Student: Here is the target, a VOC domain-containing protein from a Chloroflexota bacterium: MFKGIRGVFIRVADLEEATERYLRLFGGTLTQRHAFEDLGFDTSVITYDNGTYIELISPLDEEGPVARALRSRGEGLHQISFDNDDPRACVEHLRDSEVRLVNDPGRGEPVTQQIFVHPRDVNGVLVQVGNTPFD

And here is the starting design, a 68-residue minibinder: MLKFSVDYLVSLLITNEVPEAYDEELLDEQEELIKEFREKFEGSDDEKEVYKEFIKVFKKMDELVKEN

A model of the two together, with the target as the first chain:
């Protein structure tokens, strides 16, 4: 079942300043820096020795999804990823718990993709069910 | 790389707002748009076509949320 938080995503207005701030205040290692220029957002991933991560995301333009989220909600927590030992068992549990899942192929189908709990049912936070079977 | 990127991109299509108007019909429409994006992603090996489809689907998602 769920084993705790594997990582979090944080929306920020200025990626370079936030990346520097998080590294200075909390340490960790910057393990990934990637700009999705055609999609209008930028990313940093900071990893810690226990395998957990912080991903910072920021807009590169005013039209993309991160810009949209930043305008409507400001800076802050965007997504939580939970760690687990058995993604199929976690998905089955959630299906029985009367929450809306996203990207769910449905009962009887293999779970070959990442599944999320919709923010409607978890206080405005997108929740990733953790690792996919392909990880 | 593209297969792992599809679920990452899907996560960015989902709005993180909590509007009182989110009902099951709106959520079903979002799921259909996600399936549309995934089918295009899987049917293309051109990264720019995938990104173009992402933006198209994102705009549809954004319109659904704004209307409710």

Where do they meet?

Tutor: The binder's three helices face a site that includes the target's strand residues Phe9, Phe36, Phe41, His78 and Gln79, loop residues Leu39, Arg100, Val102 and His118, and helical Pro65, Arg68 and Arg120. None of these binders has been made or tested, so every structure and binding effect is a prediction. Each variant is built on the best design so far and compared with it.

Student: What does F4M do in the binder's opening loop?

Tutor: Predicted binding is unchanged. Phe4 has no stable contact, while methionine rests against target Phe36 and Leu39, apparently adding little. The starting design stays.

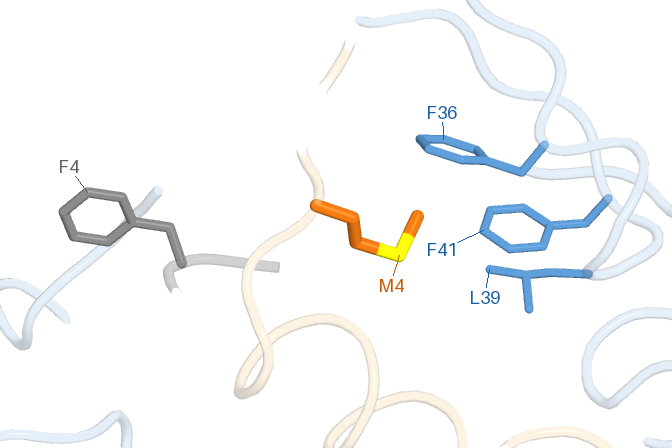
F4M near target Phe36, Leu39 and Phe41, with the old side chain gray, the new one orange and target residues blue. In every panel, a dashed line is a polar contact in that particular model; some don't hold up in repeat predictions, and the text doesn't count them.

Student: And T15R, in the first helix?

Tutor: Predicted binding is greatly improved, and this becomes the best design so far. Thr15 only grazes target Pro119. Arginine lies against target Phe9, His78, Gln79 and Leu126, hydrogen bonding to Gln79 and, through its backbone, to His78. Its long stem and polar tip suit such a mixed surface. The whole binder also shifts, so the gain may owe as much to the new placement as to the side chain.

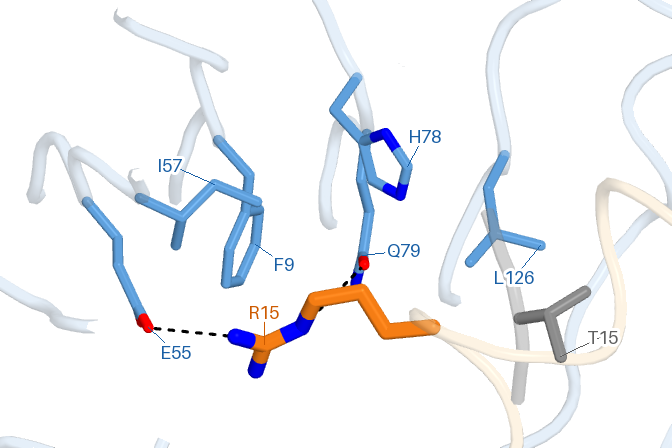
T15R with target Phe9, His78, Gln79 and Leu126, the old binder overlaid on the new pose.

Student: What about R15Q/D28Q/F54L?

Tutor: It is predicted to be strongly deleterious and is dropped. Gln15 still reaches target His78 and Leu126, but not Phe9 or Gln79. Neutral Gln28 loses the second helix's salt bridge to target Arg100, and in the third helix Leu54 loses phenylalanine's contact with target Leu39. The binder sits differently, and no single substitution can be blamed.

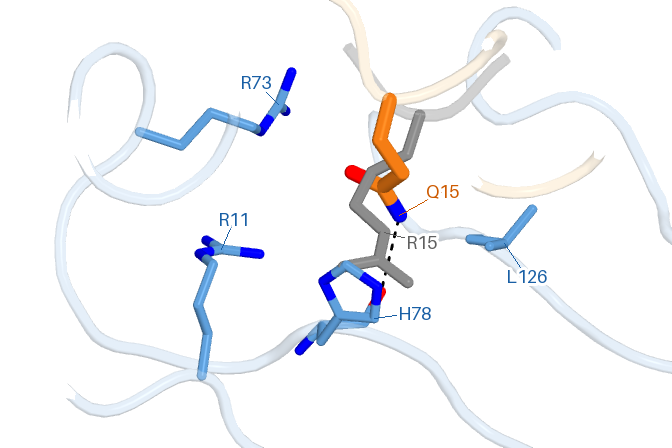
R15Q with target Arg73, His78 and Leu126, the old binder overlaid on the new pose.

Student: How does S5T/E24D/E32K fare?

Tutor: Predicted binding is improved, and all three substitutions are carried forward. Binder positions 5 and 32 make no lasting contact before or after. In the second helix, Asp24 keeps glutamate's salt bridges to target Arg100 and Arg120. A shorter acid might hold them with less flexibility, but the contacts neither explain the gain nor single out its source.

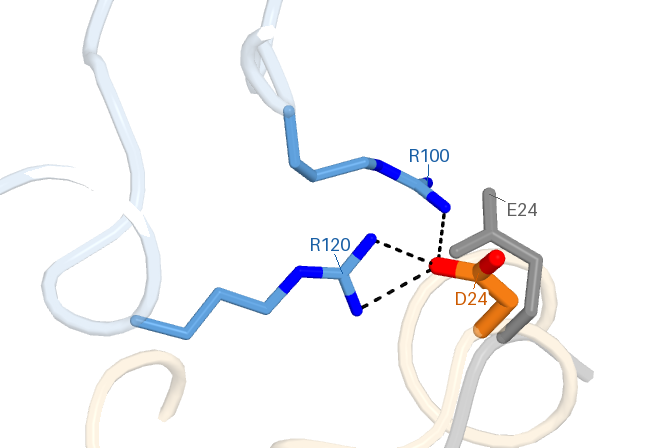
E24D beside target Arg100 and Arg120.

Student: What happens with N16G/V18Q/E31Y?

Tutor: Predicted binding is sharply reduced, so it is discarded. In the first helix, Gly16 gives up asparagine's packing against target Phe41 and scarcely reaches Pro65, while Gln18 trades valine's contacts with target Val102 and His118 for His78 and Leu126. In the second, Tyr31 touches target Asn103 but loses the salt bridge to Arg100. Glycine can also weaken a helix, though these effects can't be separated.

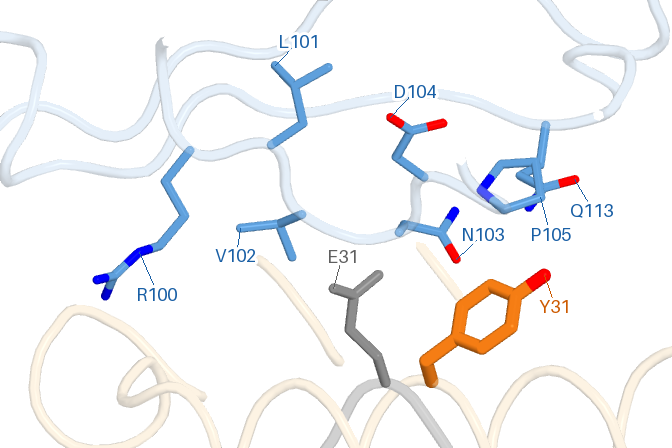
E31Y with target Arg100, Val102 and Asn103.

Student: And Y22D, in the loop after the first helix?

Tutor: In this design it is predicted to be highly deleterious, and tyrosine stays. Tyr22 lies against target His118 and Arg120, with a backbone hydrogen bond to Arg120. Aspartate holds none of these, and the binder shifts. The loop's lost attachment may matter more than the ring itself.

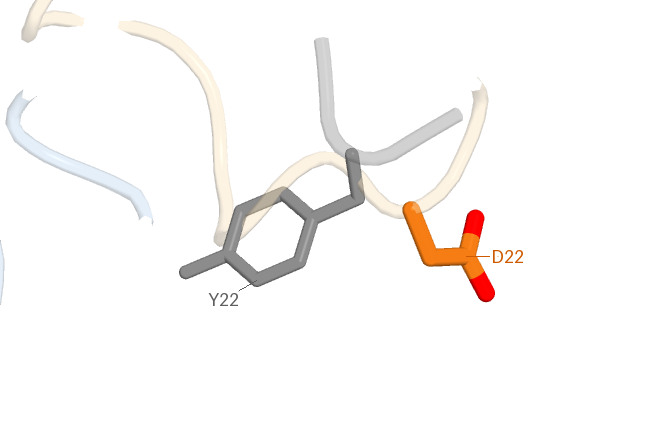
Y22D, with the old binder overlaid on the new pose.

Student: What comes of D24Y/D28Q/I55F?

Tutor: Predicted binding is greatly reduced, and the variant is set aside. No reliable placement emerges, so its contacts are unknown. It removes two acids that pair with target Arg100, one also with Arg120, and enlarges the third-helix residue touching target Asp38 and Leu39. Lost charge pairing and crowding are both plausible causes.

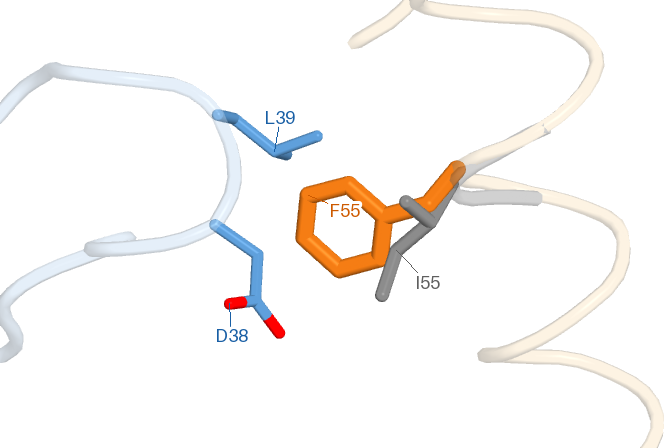
I55F near target Asp38 and Leu39, the variant overlaid on the earlier design's pose.

Student: What does A21Q do in the loop after the first helix?

Tutor: It brings a large reduction in predicted binding, so alanine stays. The backbone of Ala21 hydrogen bonds to target His118. With glutamine that bond disappears and the binder moves. Perhaps the loop can't hold its shape with a longer side chain here.

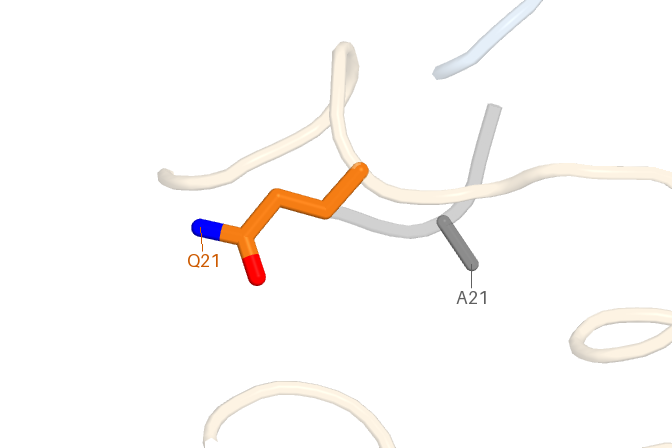
A21Q, with the old binder overlaid on the new pose.

Student: And E17F, in the first helix?

Tutor: It is predicted to be beneficial and joins the best design so far. Glu17 touches target Pro65 and forms a salt bridge with Arg68. Phenylalanine gives up the bridge but keeps Pro65, and aromatic rings often pack well on proline. New contacts from binder Arg15 to target Leu126 and binder Val18 to target His118 suggest that the helix also seats better.

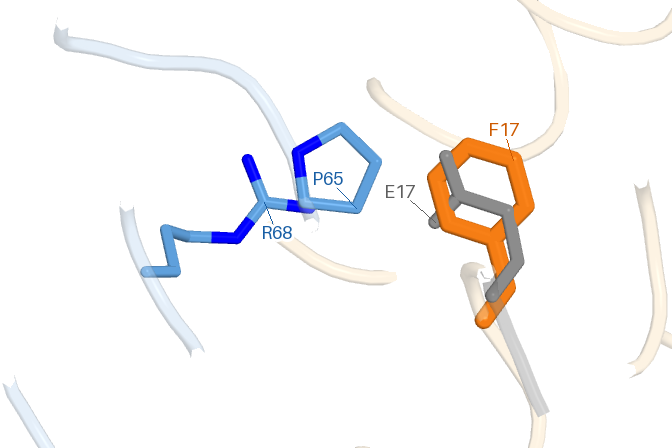
E17F beside target Pro65 and Arg68.

Student: What about S11Q, in the same helix?

Tutor: The predicted effect is neutral, so serine stays. Ser11 only brushes target Gln114 and Phe116, whereas glutamine packs against both and hydrogen bonds to target Gln128. Binder Leu12 and Arg15 each lose a contact, which may offset that.

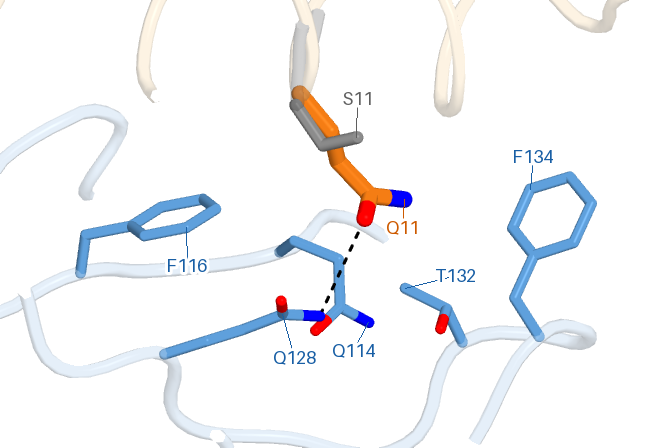
S11Q with target Gln114, Phe116 and Gln128.

Student: How does R15N/V18F/V65A compare?

Tutor: Predicted binding is reduced, and it is not kept. Asn15 retains hydrogen bonds to target His78 and Gln79 but loses arginine's packing and its bond to Gln128. Phe18 meets target Val102 and His118 as valine does, and third-helix position 65 hardly reaches target Arg68 either way. Binder Pro19 moves from target Pro119 to His78, possibly nudged by the bulkier ring, but the cause isn't isolated.

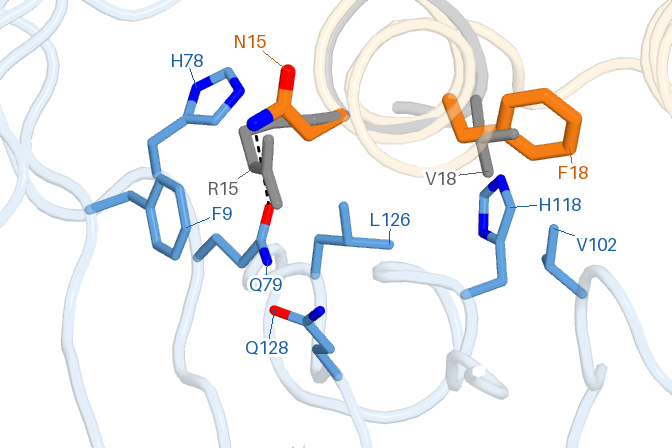
R15N and V18F with target His78, Gln79, Val102 and His118.

Student: And L2I, near the binder's N-terminus?

Tutor: Predicted binding is unchanged, and leucine remains. Both side chains touch target Gln32, with isoleucine exchanging target Phe134 for His34. This end seems to accept either hydrophobic shape.

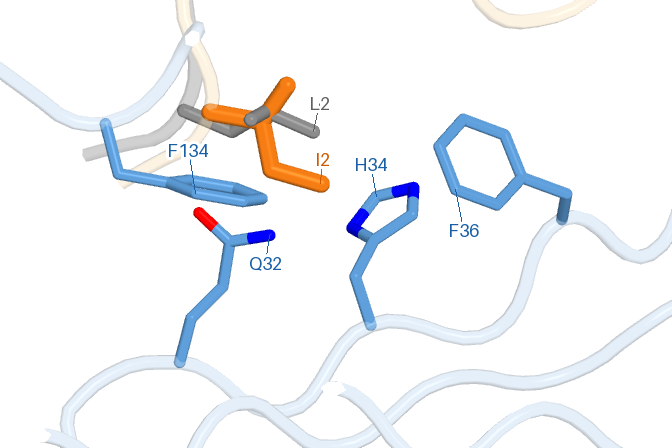
L2I with target Gln32, His34 and Phe134.

Student: What does A21S do?

Tutor: It is predicted to be neutral and is not adopted. Serine preserves the backbone hydrogen bond to target His118 that is lost with glutamine, which fits a preference for small residues at this loop position.

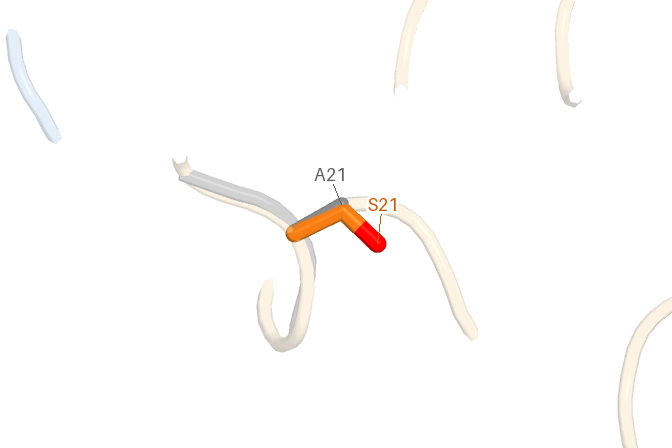
A21S in the binder's loop.

Student: What about Y8N, in the first helix?

Tutor: Predicted binding stays about the same, and Tyr8 is retained. Its ring lies against target Phe36, Pro133 and Phe134, while asparagine makes no lasting contact. That packing looks substantial but appears dispensable.

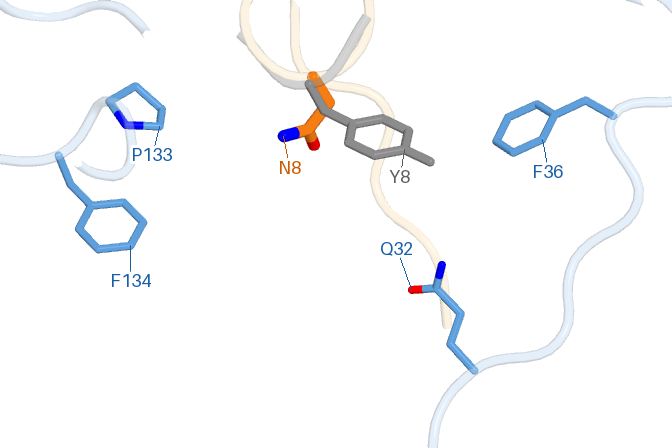
Y8N with target Phe36, Pro133 and Phe134.

Student: And Y51N, in the third helix?

Tutor: This substitution is predicted to be neutral, so Tyr51 stays. Asparagine loses the ring's contact with target Phe36. Binder Phe4, Tyr8 and Leu12 also cover that residue, which may make one contact redundant.

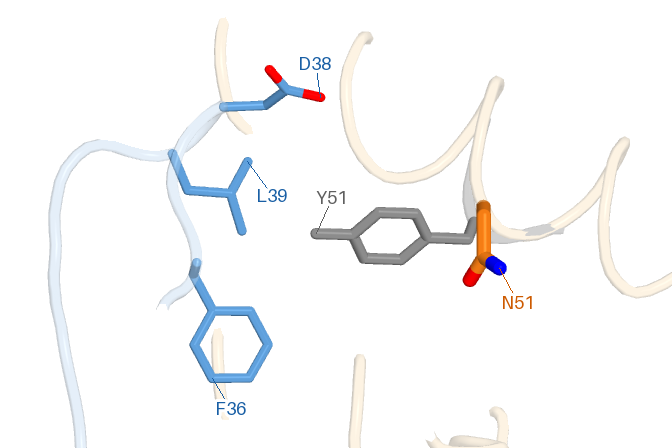
Y51N near target Phe36, Asp38 and Leu39.

Student: What does Y22D do in the present design?

Tutor: Here predicted binding is unchanged, and tyrosine is kept. Aspartate again loses the ring's packing against target His118 and Arg120, but now the backbone hydrogen bond to Arg120 survives. The only sequence difference from the earlier case is binder Phe17, which may steady the interface enough to spare the ring.

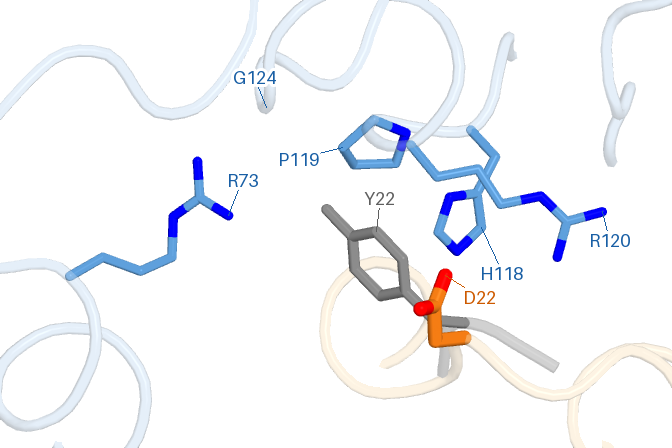
Y22D with target His118, Pro119 and Arg120.

Student: And R15T, which restores the starting residue?

Tutor: The reversal is predicted to be neutral, and arginine stays. Threonine loses target Phe9, Leu126 and Gln128 but keeps the backbone hydrogen bond to His78 and a bond to Gln79, neither of which it makes in the starting design. Arginine may have favored a placement that the later substitutions now sustain without it.

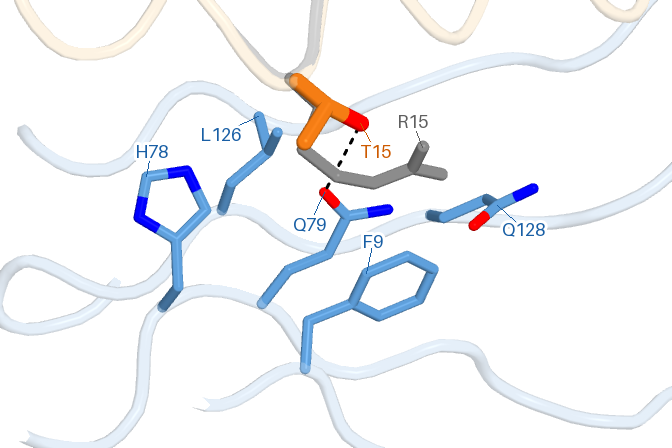
R15T with target Phe9, His78, Gln79, Leu126 and Gln128.

Student: What about L27R, in the second helix?

Tutor: Predicted binding is unchanged, so leucine remains. Arginine packs against target Arg100 and His118 as leucine does, but puts positive charge near target Arg100 and Arg120, and binder Glu31 loses its salt bridge. Binder Asp24 and Asp28 may soften the repulsion.

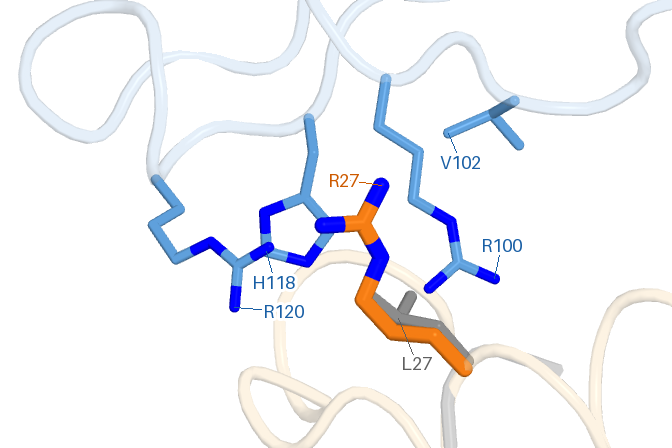
L27R with target Arg100, His118 and Arg120.

Student: And E31A, in the same helix?

Tutor: The predicted effect is neutral, and glutamate is retained. Alanine loses the salt bridge to target Arg100, the packing on Val102 and the hydrogen bond to Asn103's backbone. Two binder aspartates remain near Arg100, so this acid is probably spare. Its loss alone is therefore an unlikely explanation for N16G/V18Q/E31Y.

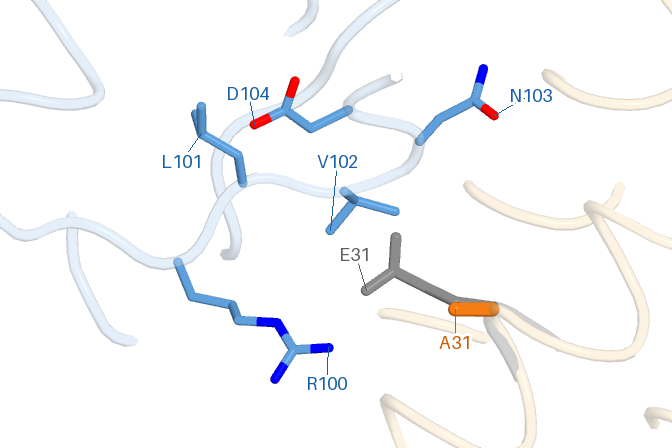
E31A with target Arg100, Val102 and Asn103.

Student: Which design comes out best overall?

Tutor: The one carrying S5T/T15R/E17F/E24D/E32K, with a confidently modelled interface and predicted binding greatly improved over the start: MLKFTVDYLVSLLIRNFVPEAYDDELLDEQEKLIKEFREKFEGSDDEKEVYKEFIKVFKKMDELVKEN

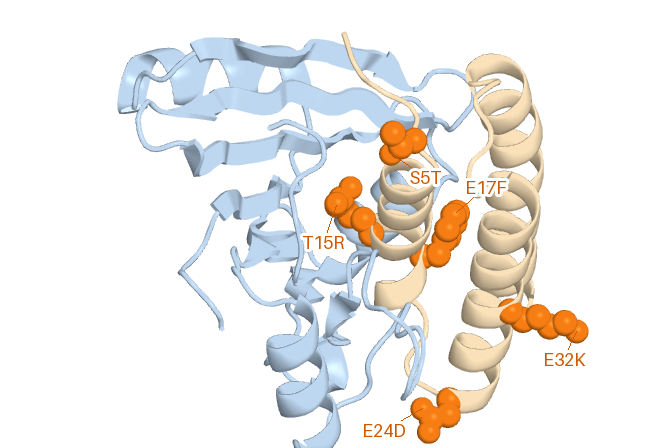
The final complex, with the target pale blue, the binder pale orange and side chains that differ from the start as orange spheres.

Student: So what does this target want from a binder?

Tutor: The predictions favor a first helix seated with binder position 15 at target His78 and Gln79. Arginine gives the largest gain there, although threonine suffices in the final background. They favor phenylalanine over glutamate at binder position 17, against target Pro65, and a small residue at 21, with backbone hydrogen bonds from 21 and 22 to target His118 and Arg120. Tyrosine is the safer choice at 22, since aspartate is tolerated in only one background.

Acids at binder positions 24 and 28 suit target Arg100, with 24 also reaching Arg120. Binder Asn16, Val18, Phe54 and Ile55 fit against target Phe41, Val102 and Leu39. These choices are less certain, because those positions change only in combinations. Binder positions 2, 8, 11, 27, 31 and 51 each tolerate the single substitution tried in the final design.

The predictions argue against glutamine at binder position 21 and, more tentatively, against removing both aspartates or changing 16 and 18 together. They favor preserving the binder's placement over simply adding contacts.